# Tuning a minibinder against a Leptospira PIN domain protein

The target was a PIN domain protein from Leptospira, and the binder a 72-residue miniprotein. Every structure and binding effect described here was computed, and none was measured.

Target sequence: MSALVVDTSSFISYFKVGNETIDNAIKEGRVYLSPIVAAELLSGIRSKSDQSLMKDFFEDLPLCGNEIESWFKTGLLRSKLYSKGLSVSIADAHICQCALELGGHLITEDKIFSKIAKITTGLKLVQKRF

Starting design: SKDLFPTKRDRILFRIRLDRIRLALLDFRARVAGSAETEEERRRRERLQRKYKRQLAEQEEALKEQIEKEAQ

Folding the sequences together gives this model.
Amino acid sequence: MSALVVDTSSFISYFKVGNETIDNAIKEGRVYLSPIVAAELLSGIRSKSDQSLMKDFFEDLPLCGNEIESWFKTGLLRSKLYSKGLSVSIADAHICQCALELGGHLITEDKIFSKIAKITTGLKLVQKRF
Amino acid sequence: SKDLFPTKRDRILFRIRLDRIRLALLDFRARVAGSAETEEERRRRERLQRKYKRQLAEQEEALKEQIEKEAQ
């Protein structure tokens, strides 16, 4: 069973309504947390007690894309996508790079990733999402 | 607004989900460790499991109360 990278909106939906694919990946220790997703989730929480709960959860997950080399590769991936006609944010490029480095799947509802996957060898997306 | 969980119901659901995830991860780590889990680690894990199960029960009751309040 491959690693699962979860983007910010998918985590938000998961916290609100659940998701069997994410549940199964958690039970098997396959969910990875990216620094971008961690920052985005924490920025959206007002309560200090809820922020503490979220940080505790993050500490239980393996990290992806946290080394400077992954950030270098993120920049290069973004440049390659530009040359192929796709303008993507650094955050979106980094999440893709995390999935590529792990040889895993990305779960997302954002259609930009379907476009990225069509021109990026090895990027795998979860088909049944929410 | 930047608030990901703007309603009280959403915040309760978030906390329920987190406690369920924490229980699942504790169970996963115990399975991976197998016989390598020390007695100290087992006691800490069981203490955390009891804590999260208690919190989950309290949060599930809070959810029922919030739903009833919203129906008034």

The binder laid its first helix across a largely hydrophobic surface, with Phe14, Leu18, Ile21 and Leu25 covering target Phe15, Ile26, Leu53, Met54 and Phe57. Alongside, binder Arg15 paired with target Asp50, while binder Arg17, Arg22 and Arg31 hydrogen-bonded to the target's backbone. The binder's N-terminal loop set Leu4 and Phe5 against a neighbouring patch around target Ile12, Lys16 and Gly44.

Each round was compared with the baseline, meaning the best design up to that point.

## Round 1: Phenylalanine in place of Leu18

Binder Leu18 sat among target Phe15, Leu53 and Phe57. With phenylalanine there, predicted engagement was impaired, and leucine stayed. The ring lost target Phe15, and hydrogen bonds from binder Leu4 and Arg22 disappeared, suggesting that the extra bulk shifted the binder.

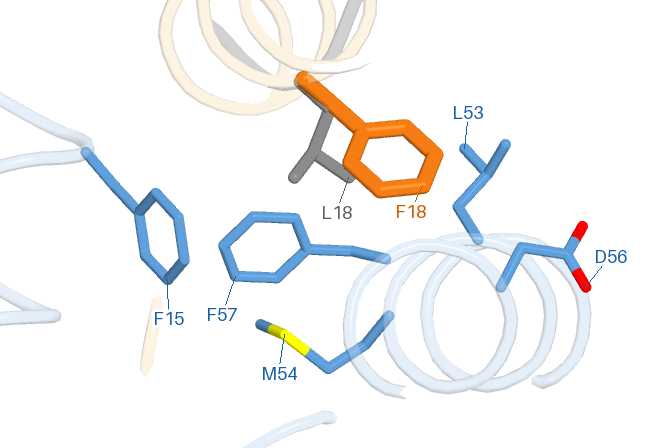
Phenylalanine (new, orange) in place of Leu18 (old, gray), with target Phe15, Leu53, Met54 and Phe57 in blue. Dashes in these pictures mark polar contacts in a single prediction; a bond that most other predictions lack is treated as absent in the text.

## Round 2: Asparagine in place of Arg22

Binder Arg22 hydrogen-bonded to the backbone of target Leu53. The computed verdict on asparagine was improvement, and this became the baseline. Asn22 bonded instead to the backbone of target Phe57 and rested against that residue. Binder Leu18 gained target Met54, and binder Leu25 gained target Phe57 and Leu61, so the shorter side chain probably let the helix settle closer.

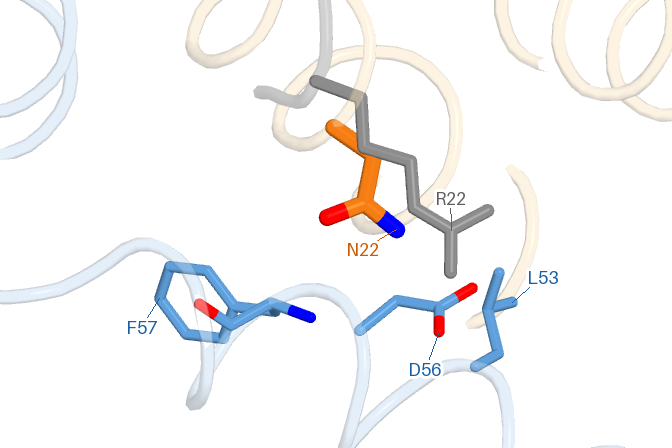
Asparagine in place of Arg22, with target Leu53, Asp56 and Phe57.

## Round 3: Glutamate in place of Arg17

Binder Arg17 lay against target Tyr14 and Phe15, hydrogen-bonding to the tyrosine's backbone. The glutamate variant was predicted to be a far worse binder than the baseline and was dropped. It could not be placed reliably on the target. Plausibly, a shorter, acidic side chain could neither cover those rings nor donate a hydrogen bond.

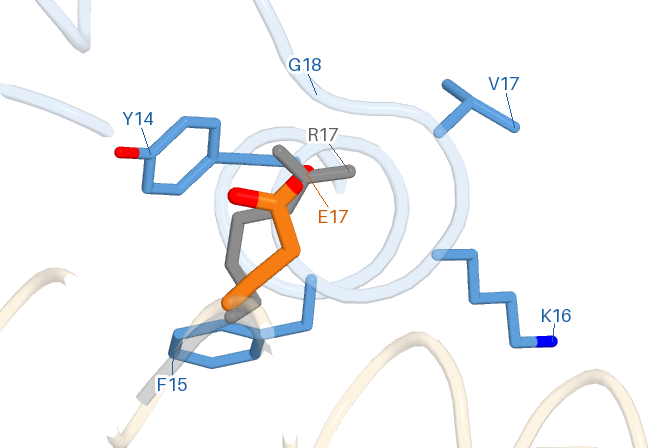
Glutamate in place of Arg17, overlaid on the baseline's pose, with target Tyr14 through Gly18.

## Round 4: Histidine in place of Lys2

Lys2, in the binder's loop, only grazed target Ser43, Gly44 and Arg46. With histidine, modelled engagement was essentially preserved, and the baseline stood. His2 merely brushed target Gly44, so neither residue seemed to contribute much.

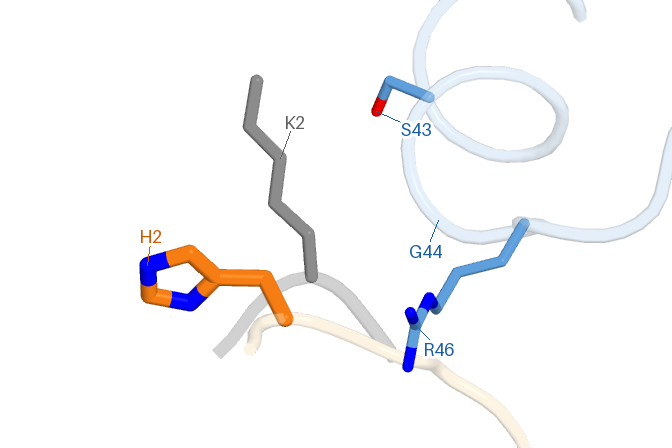
Histidine in place of Lys2, with target Ser43, Gly44 and Arg46.

## Round 5: Methionine in place of Leu18

Binder Leu18 now touched target Phe15, Leu53, Met54 and Phe57. For methionine, the predicted verdict was no real change, and leucine was retained. Met18 reached the same residues, presumably because a flexible hydrophobic chain of similar volume could fill the same space.

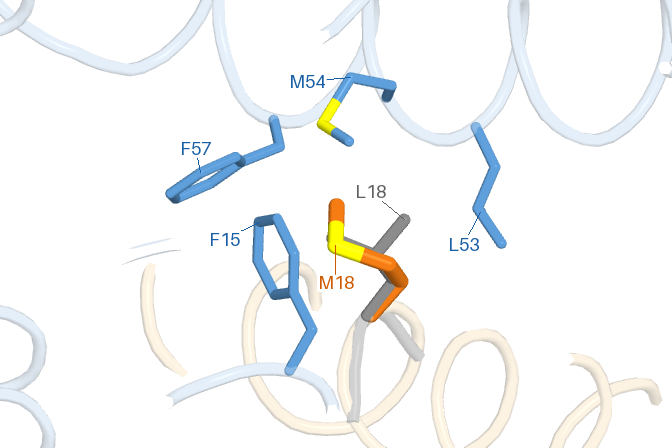
Methionine in place of Leu18, with target Phe15, Leu53, Met54 and Phe57.

## Round 6: Glutamate in place of Arg31

Binder Arg31, toward the far end of the first helix, hydrogen-bonded to the backbone of target Lys27. The glutamate variant was computed to bind worse than the baseline and was set aside. Glu31 made no lasting contact, as one would expect if the partner was a carbonyl needing a donor.

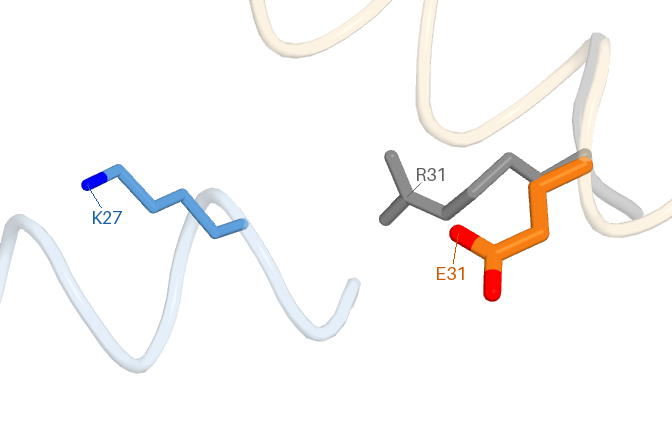
Glutamate in place of Arg31, with target Lys27.

## Round 7: Aspartate in place of Leu13, histidine in place of Arg15

Binder Leu13 skimmed target Phe15 and Lys16, and binder Arg15 formed a salt bridge with target Asp50. With both mutations, predicted engagement was severely impaired, and neither was kept. Asp13 remained marginal, while His15 hydrogen-bonded to target Asp50 and touched target Leu53. Losing the charge pair may have hurt, as may putting a carboxylate near an aromatic ring, but the effects could not be separated.

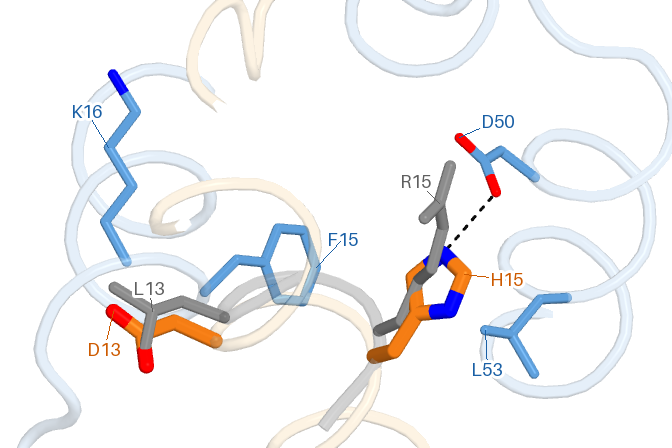
Aspartate in place of Leu13 and histidine in place of Arg15, with target Phe15, Lys16, Asp50 and Leu53.

## Round 8: Tyrosine in place of Arg31

Binder Arg31 still held the backbone of target Lys27. The computed verdict on tyrosine was impairment, so arginine remained. Like glutamate, Tyr31 found no stable partner. That a neutral residue also fell short pointed to the loss of arginine's long reach to the backbone, more than to any added negative charge.

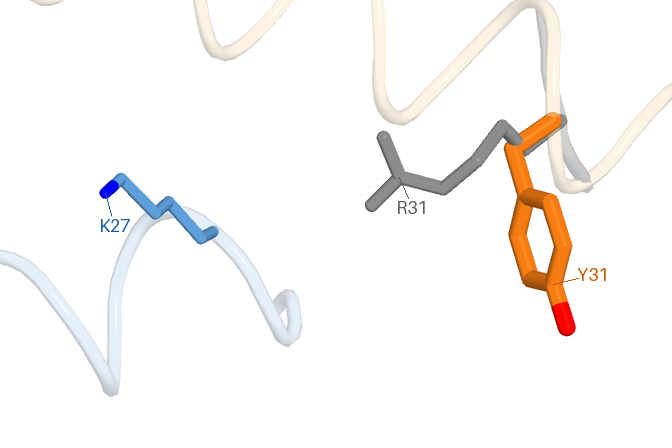
Tyrosine in place of Arg31, with target Lys27.

## Round 9: Tryptophan in place of Leu18

Binder Leu18 was nestled among target Phe15, Leu53, Met54 and Phe57. The tryptophan variant was a far worse binder in the prediction and was discarded. No dependable bound arrangement emerged, but the series suggested a size limit: methionine was tolerated, phenylalanine was costly, and tryptophan much more so.

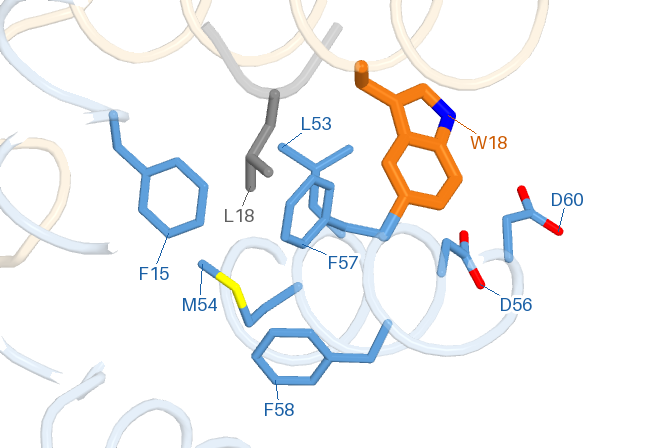
Tryptophan in place of Leu18, with target residues including Phe15, Leu53, Met54, Phe57 and Phe58.

## Round 10: Lysine in place of Arg15

Binder Arg15 was paired with target Asp50. When the binder took on lysine, modelled engagement was impaired, and arginine stayed. Lys15 kept the salt bridge and touched target Leu53, which binder Tyr52, on the second helix, no longer reached. Charge alone seemed insufficient, perhaps because arginine's flat guanidinium group meets a carboxylate with better geometry.

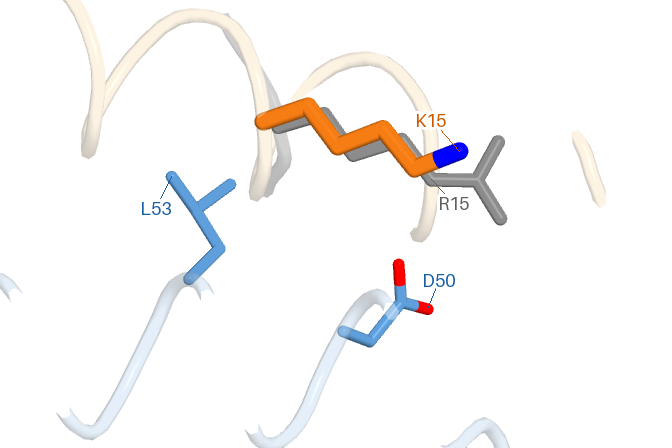
Lysine in place of Arg15, with target Asp50 and Leu53.

## Round 11: Tryptophan in place of Leu25

Binder Leu25 contacted target Ile26, Phe57, Asp60 and Leu61. The predicted verdict on tryptophan was impairment, leaving the baseline unchanged. Trp25 traded target Phe57 and Leu61 for Gly29, and binder Asn22 also lost its hold on target Phe57. The indole probably wedged this stretch of helix away, outweighing a new salt bridge from binder Asp10 to target Lys16.

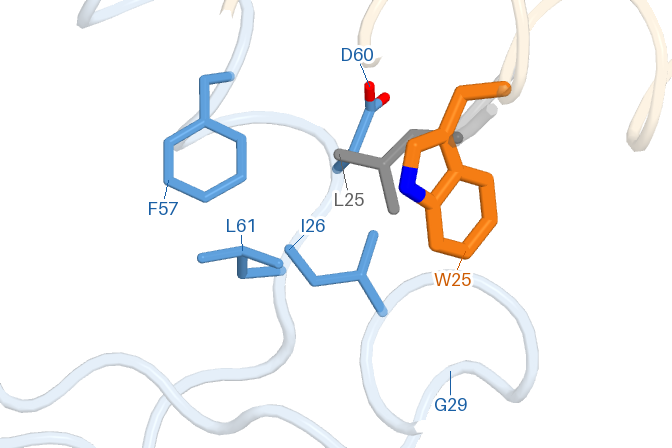
Tryptophan in place of Leu25, with target Ile26, Gly29, Phe57, Asp60 and Leu61.

## Round 12: Tryptophan in place of Phe14, leucine in place of Lys51

Binder Phe14 lay against target Phe15, Ile45, Asp50 and Met54, while Lys51, on the binder's second helix, hardly reached target Asp56. The double variant was computed to bind far worse than the baseline and was dropped. Trp14 added target Leu53, and Leu51 had no persistent contact. Binder Asn22 lost its hydrogen bond, and binder Tyr52 let go of target Leu53 and Asp56. Crowding by the indole was plausible, though either mutation could have been responsible.

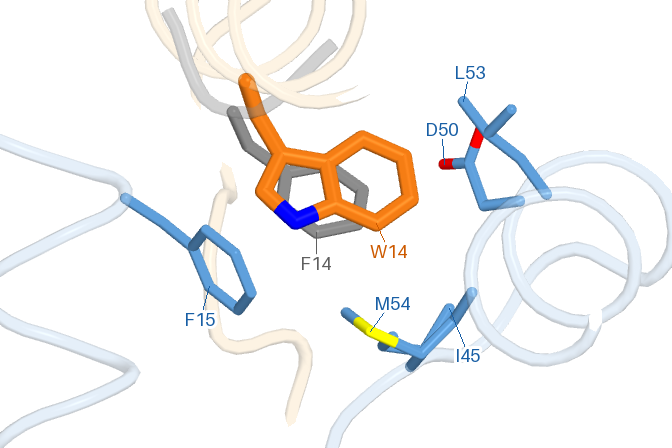
Tryptophan in place of Phe14, with target Phe15, Ile45, Asp50, Leu53 and Met54.

## Round 13: Leucine in place of Phe14

The ring of binder Phe14 spanned target Phe15, Ile45, Asp50 and Met54. With leucine, predicted engagement was greatly enhanced, and this became the baseline. Leu14 itself touched only target Phe15. However, binder Phe5 gained target Ile45, binder Asp10 formed a salt bridge with target Lys16, and binder Asn22 reached target Asp56. The smaller residue likely relieved crowding and let the rest of the interface seat better.

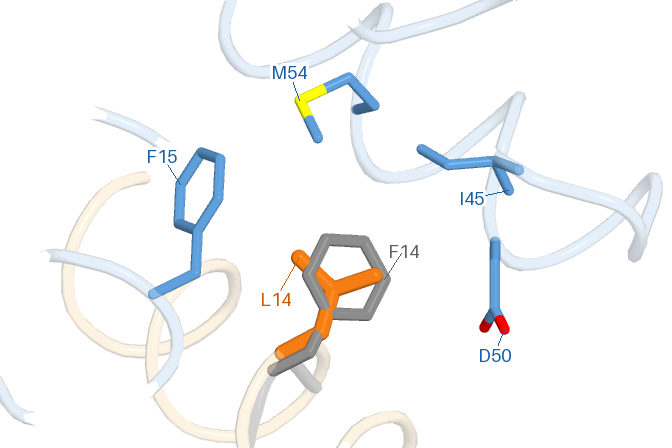
Leucine in place of Phe14, with target Phe15, Ile45, Asp50 and Met54.

## Round 14: Leucine in place of Phe5

In the binder's loop, Phe5 rested on target Phe15, Lys16 and Ile45. The computed verdict on leucine was impairment, so phenylalanine was kept. Leu5 exchanged target Phe15 for Ile12, binder Leu4 lost its backbone hydrogen bond to target Lys16, and binder Arg15 lost packing. Although binder Leu14 gained target Asp50 and Met54, the ring seemed better at holding the loop in register.

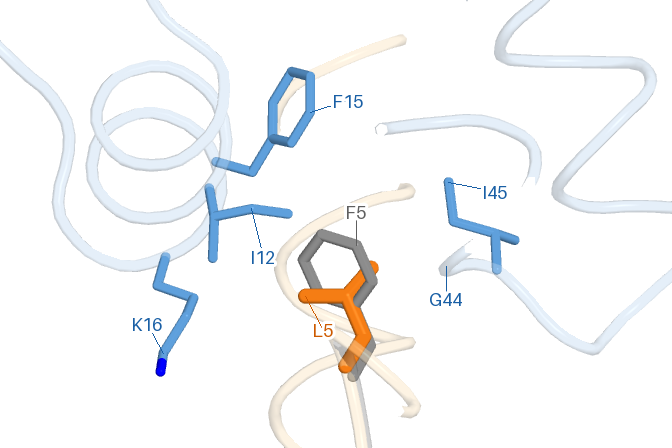
Leucine in place of Phe5, with target Ile12, Phe15, Lys16, Gly44 and Ile45.

## Round 15: Tyrosine in place of Arg17, glycine in place of Ile21

Binder Arg17 lay on target Tyr14 and Phe15 and bonded to the former's backbone. Binder Ile21 touched those same residues plus target Ile26 and Phe57. The double variant was predicted to be a better binder, and both mutations entered the baseline.

Tyr17 kept the aromatic contacts and extended to target Val17 and Gly18, hydrogen-bonding to their backbone, while Gly21 made little contact. Binder Leu14 gained a main-chain hydrogen bond with target Phe15, though binder Asp10 lost its salt bridge. Glycine may have made room for the tyrosine, but neither mutation was tested alone.

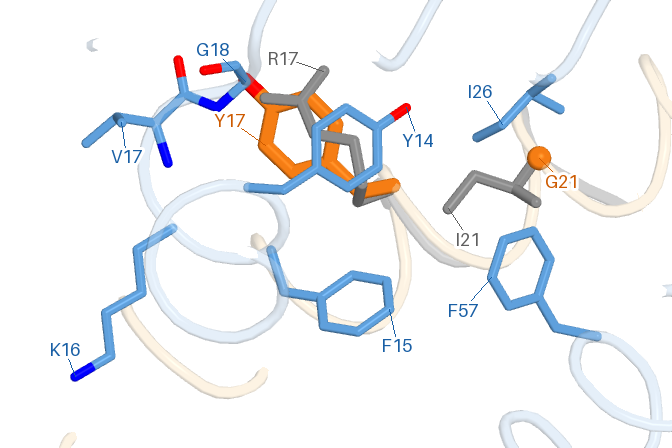
Tyrosine in place of Arg17 and glycine in place of Ile21, with target Tyr14 through Gly18, Ile26 and Phe57.

## Round 16: Tyrosine in place of Phe28

Binder Phe28 leaned on target Glu28 and Gly29. With tyrosine, expected engagement was about the same, and the baseline stood. Tyr28 made the same contacts, its hydroxyl apparently adding little.

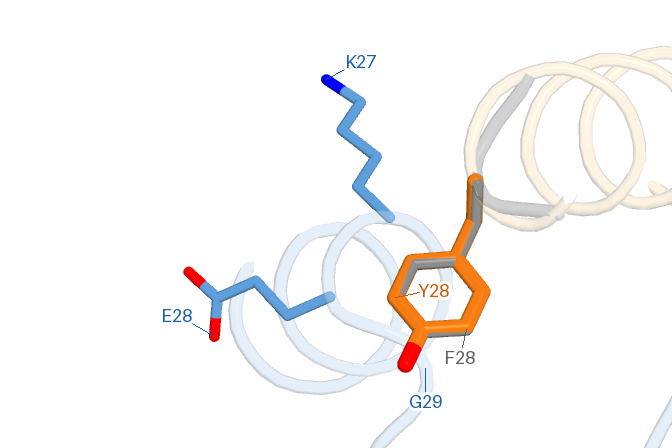
Tyrosine in place of Phe28, with target Lys27, Glu28 and Gly29.

## Round 17: Aspartate in place of Leu4

Binder Leu4 touched target Ile12, Leu41 and Gly44, and its backbone hydrogen-bonded to target Lys16 and Gly44. The predicted verdict on aspartate was no appreciable change, and leucine stayed. Asp4 lost target Leu41 but kept the backbone bonds, while neighbouring loop contacts reshuffled. This position probably worked mainly through its main chain.

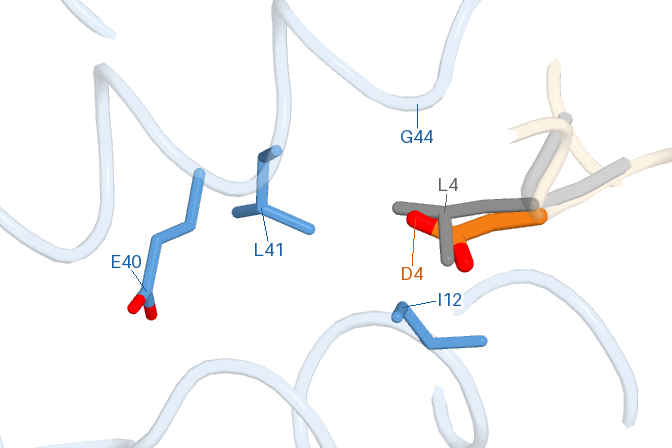
Aspartate in place of Leu4, with target Ile12, Glu40, Leu41 and Gly44.

## The best design and what the target wants

The best design came from round 15 and was predicted to bind far better than the start. It carried leucine in place of Phe14, tyrosine in place of Arg17, glycine in place of Ile21 and asparagine in place of Arg22.

Final design: SKDLFPTKRDRILLRIYLDRGNLALLDFRARVAGSAETEEERRRRERLQRKYKRQLAEQEEALKEQIEKEAQ

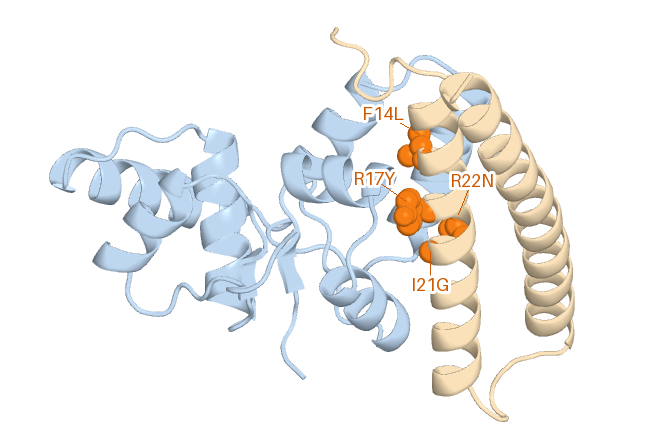
The final complex, with the target in pale blue, the binder in pale orange and the side chains that differ from the start as orange spheres.

The predictions favored a helix with moderately sized aliphatic side chains facing the patch around target Phe15 and Phe57: leucine at binder positions 14 and 25, and leucine or methionine at 18. Around that core they favored hydrogen bonds to the target's backbone from binder Asn22, Arg31 and Tyr17, the last tested only together with Gly21. Opposite target Asp50, arginine at binder position 15 was preferred to lysine. In the binder's loop, phenylalanine was preferred to leucine at position 5, whereas positions 2 and 4, like 28 on the helix, tolerated the substitutions tried.

The predictions argued against aromatic bulk at binder positions 14, 18 and 25, against glutamate at 17, and against glutamate or tyrosine at 31. On this surface, they tended to favor side chains that let their neighbours seat well, even when a larger one touched more of the target.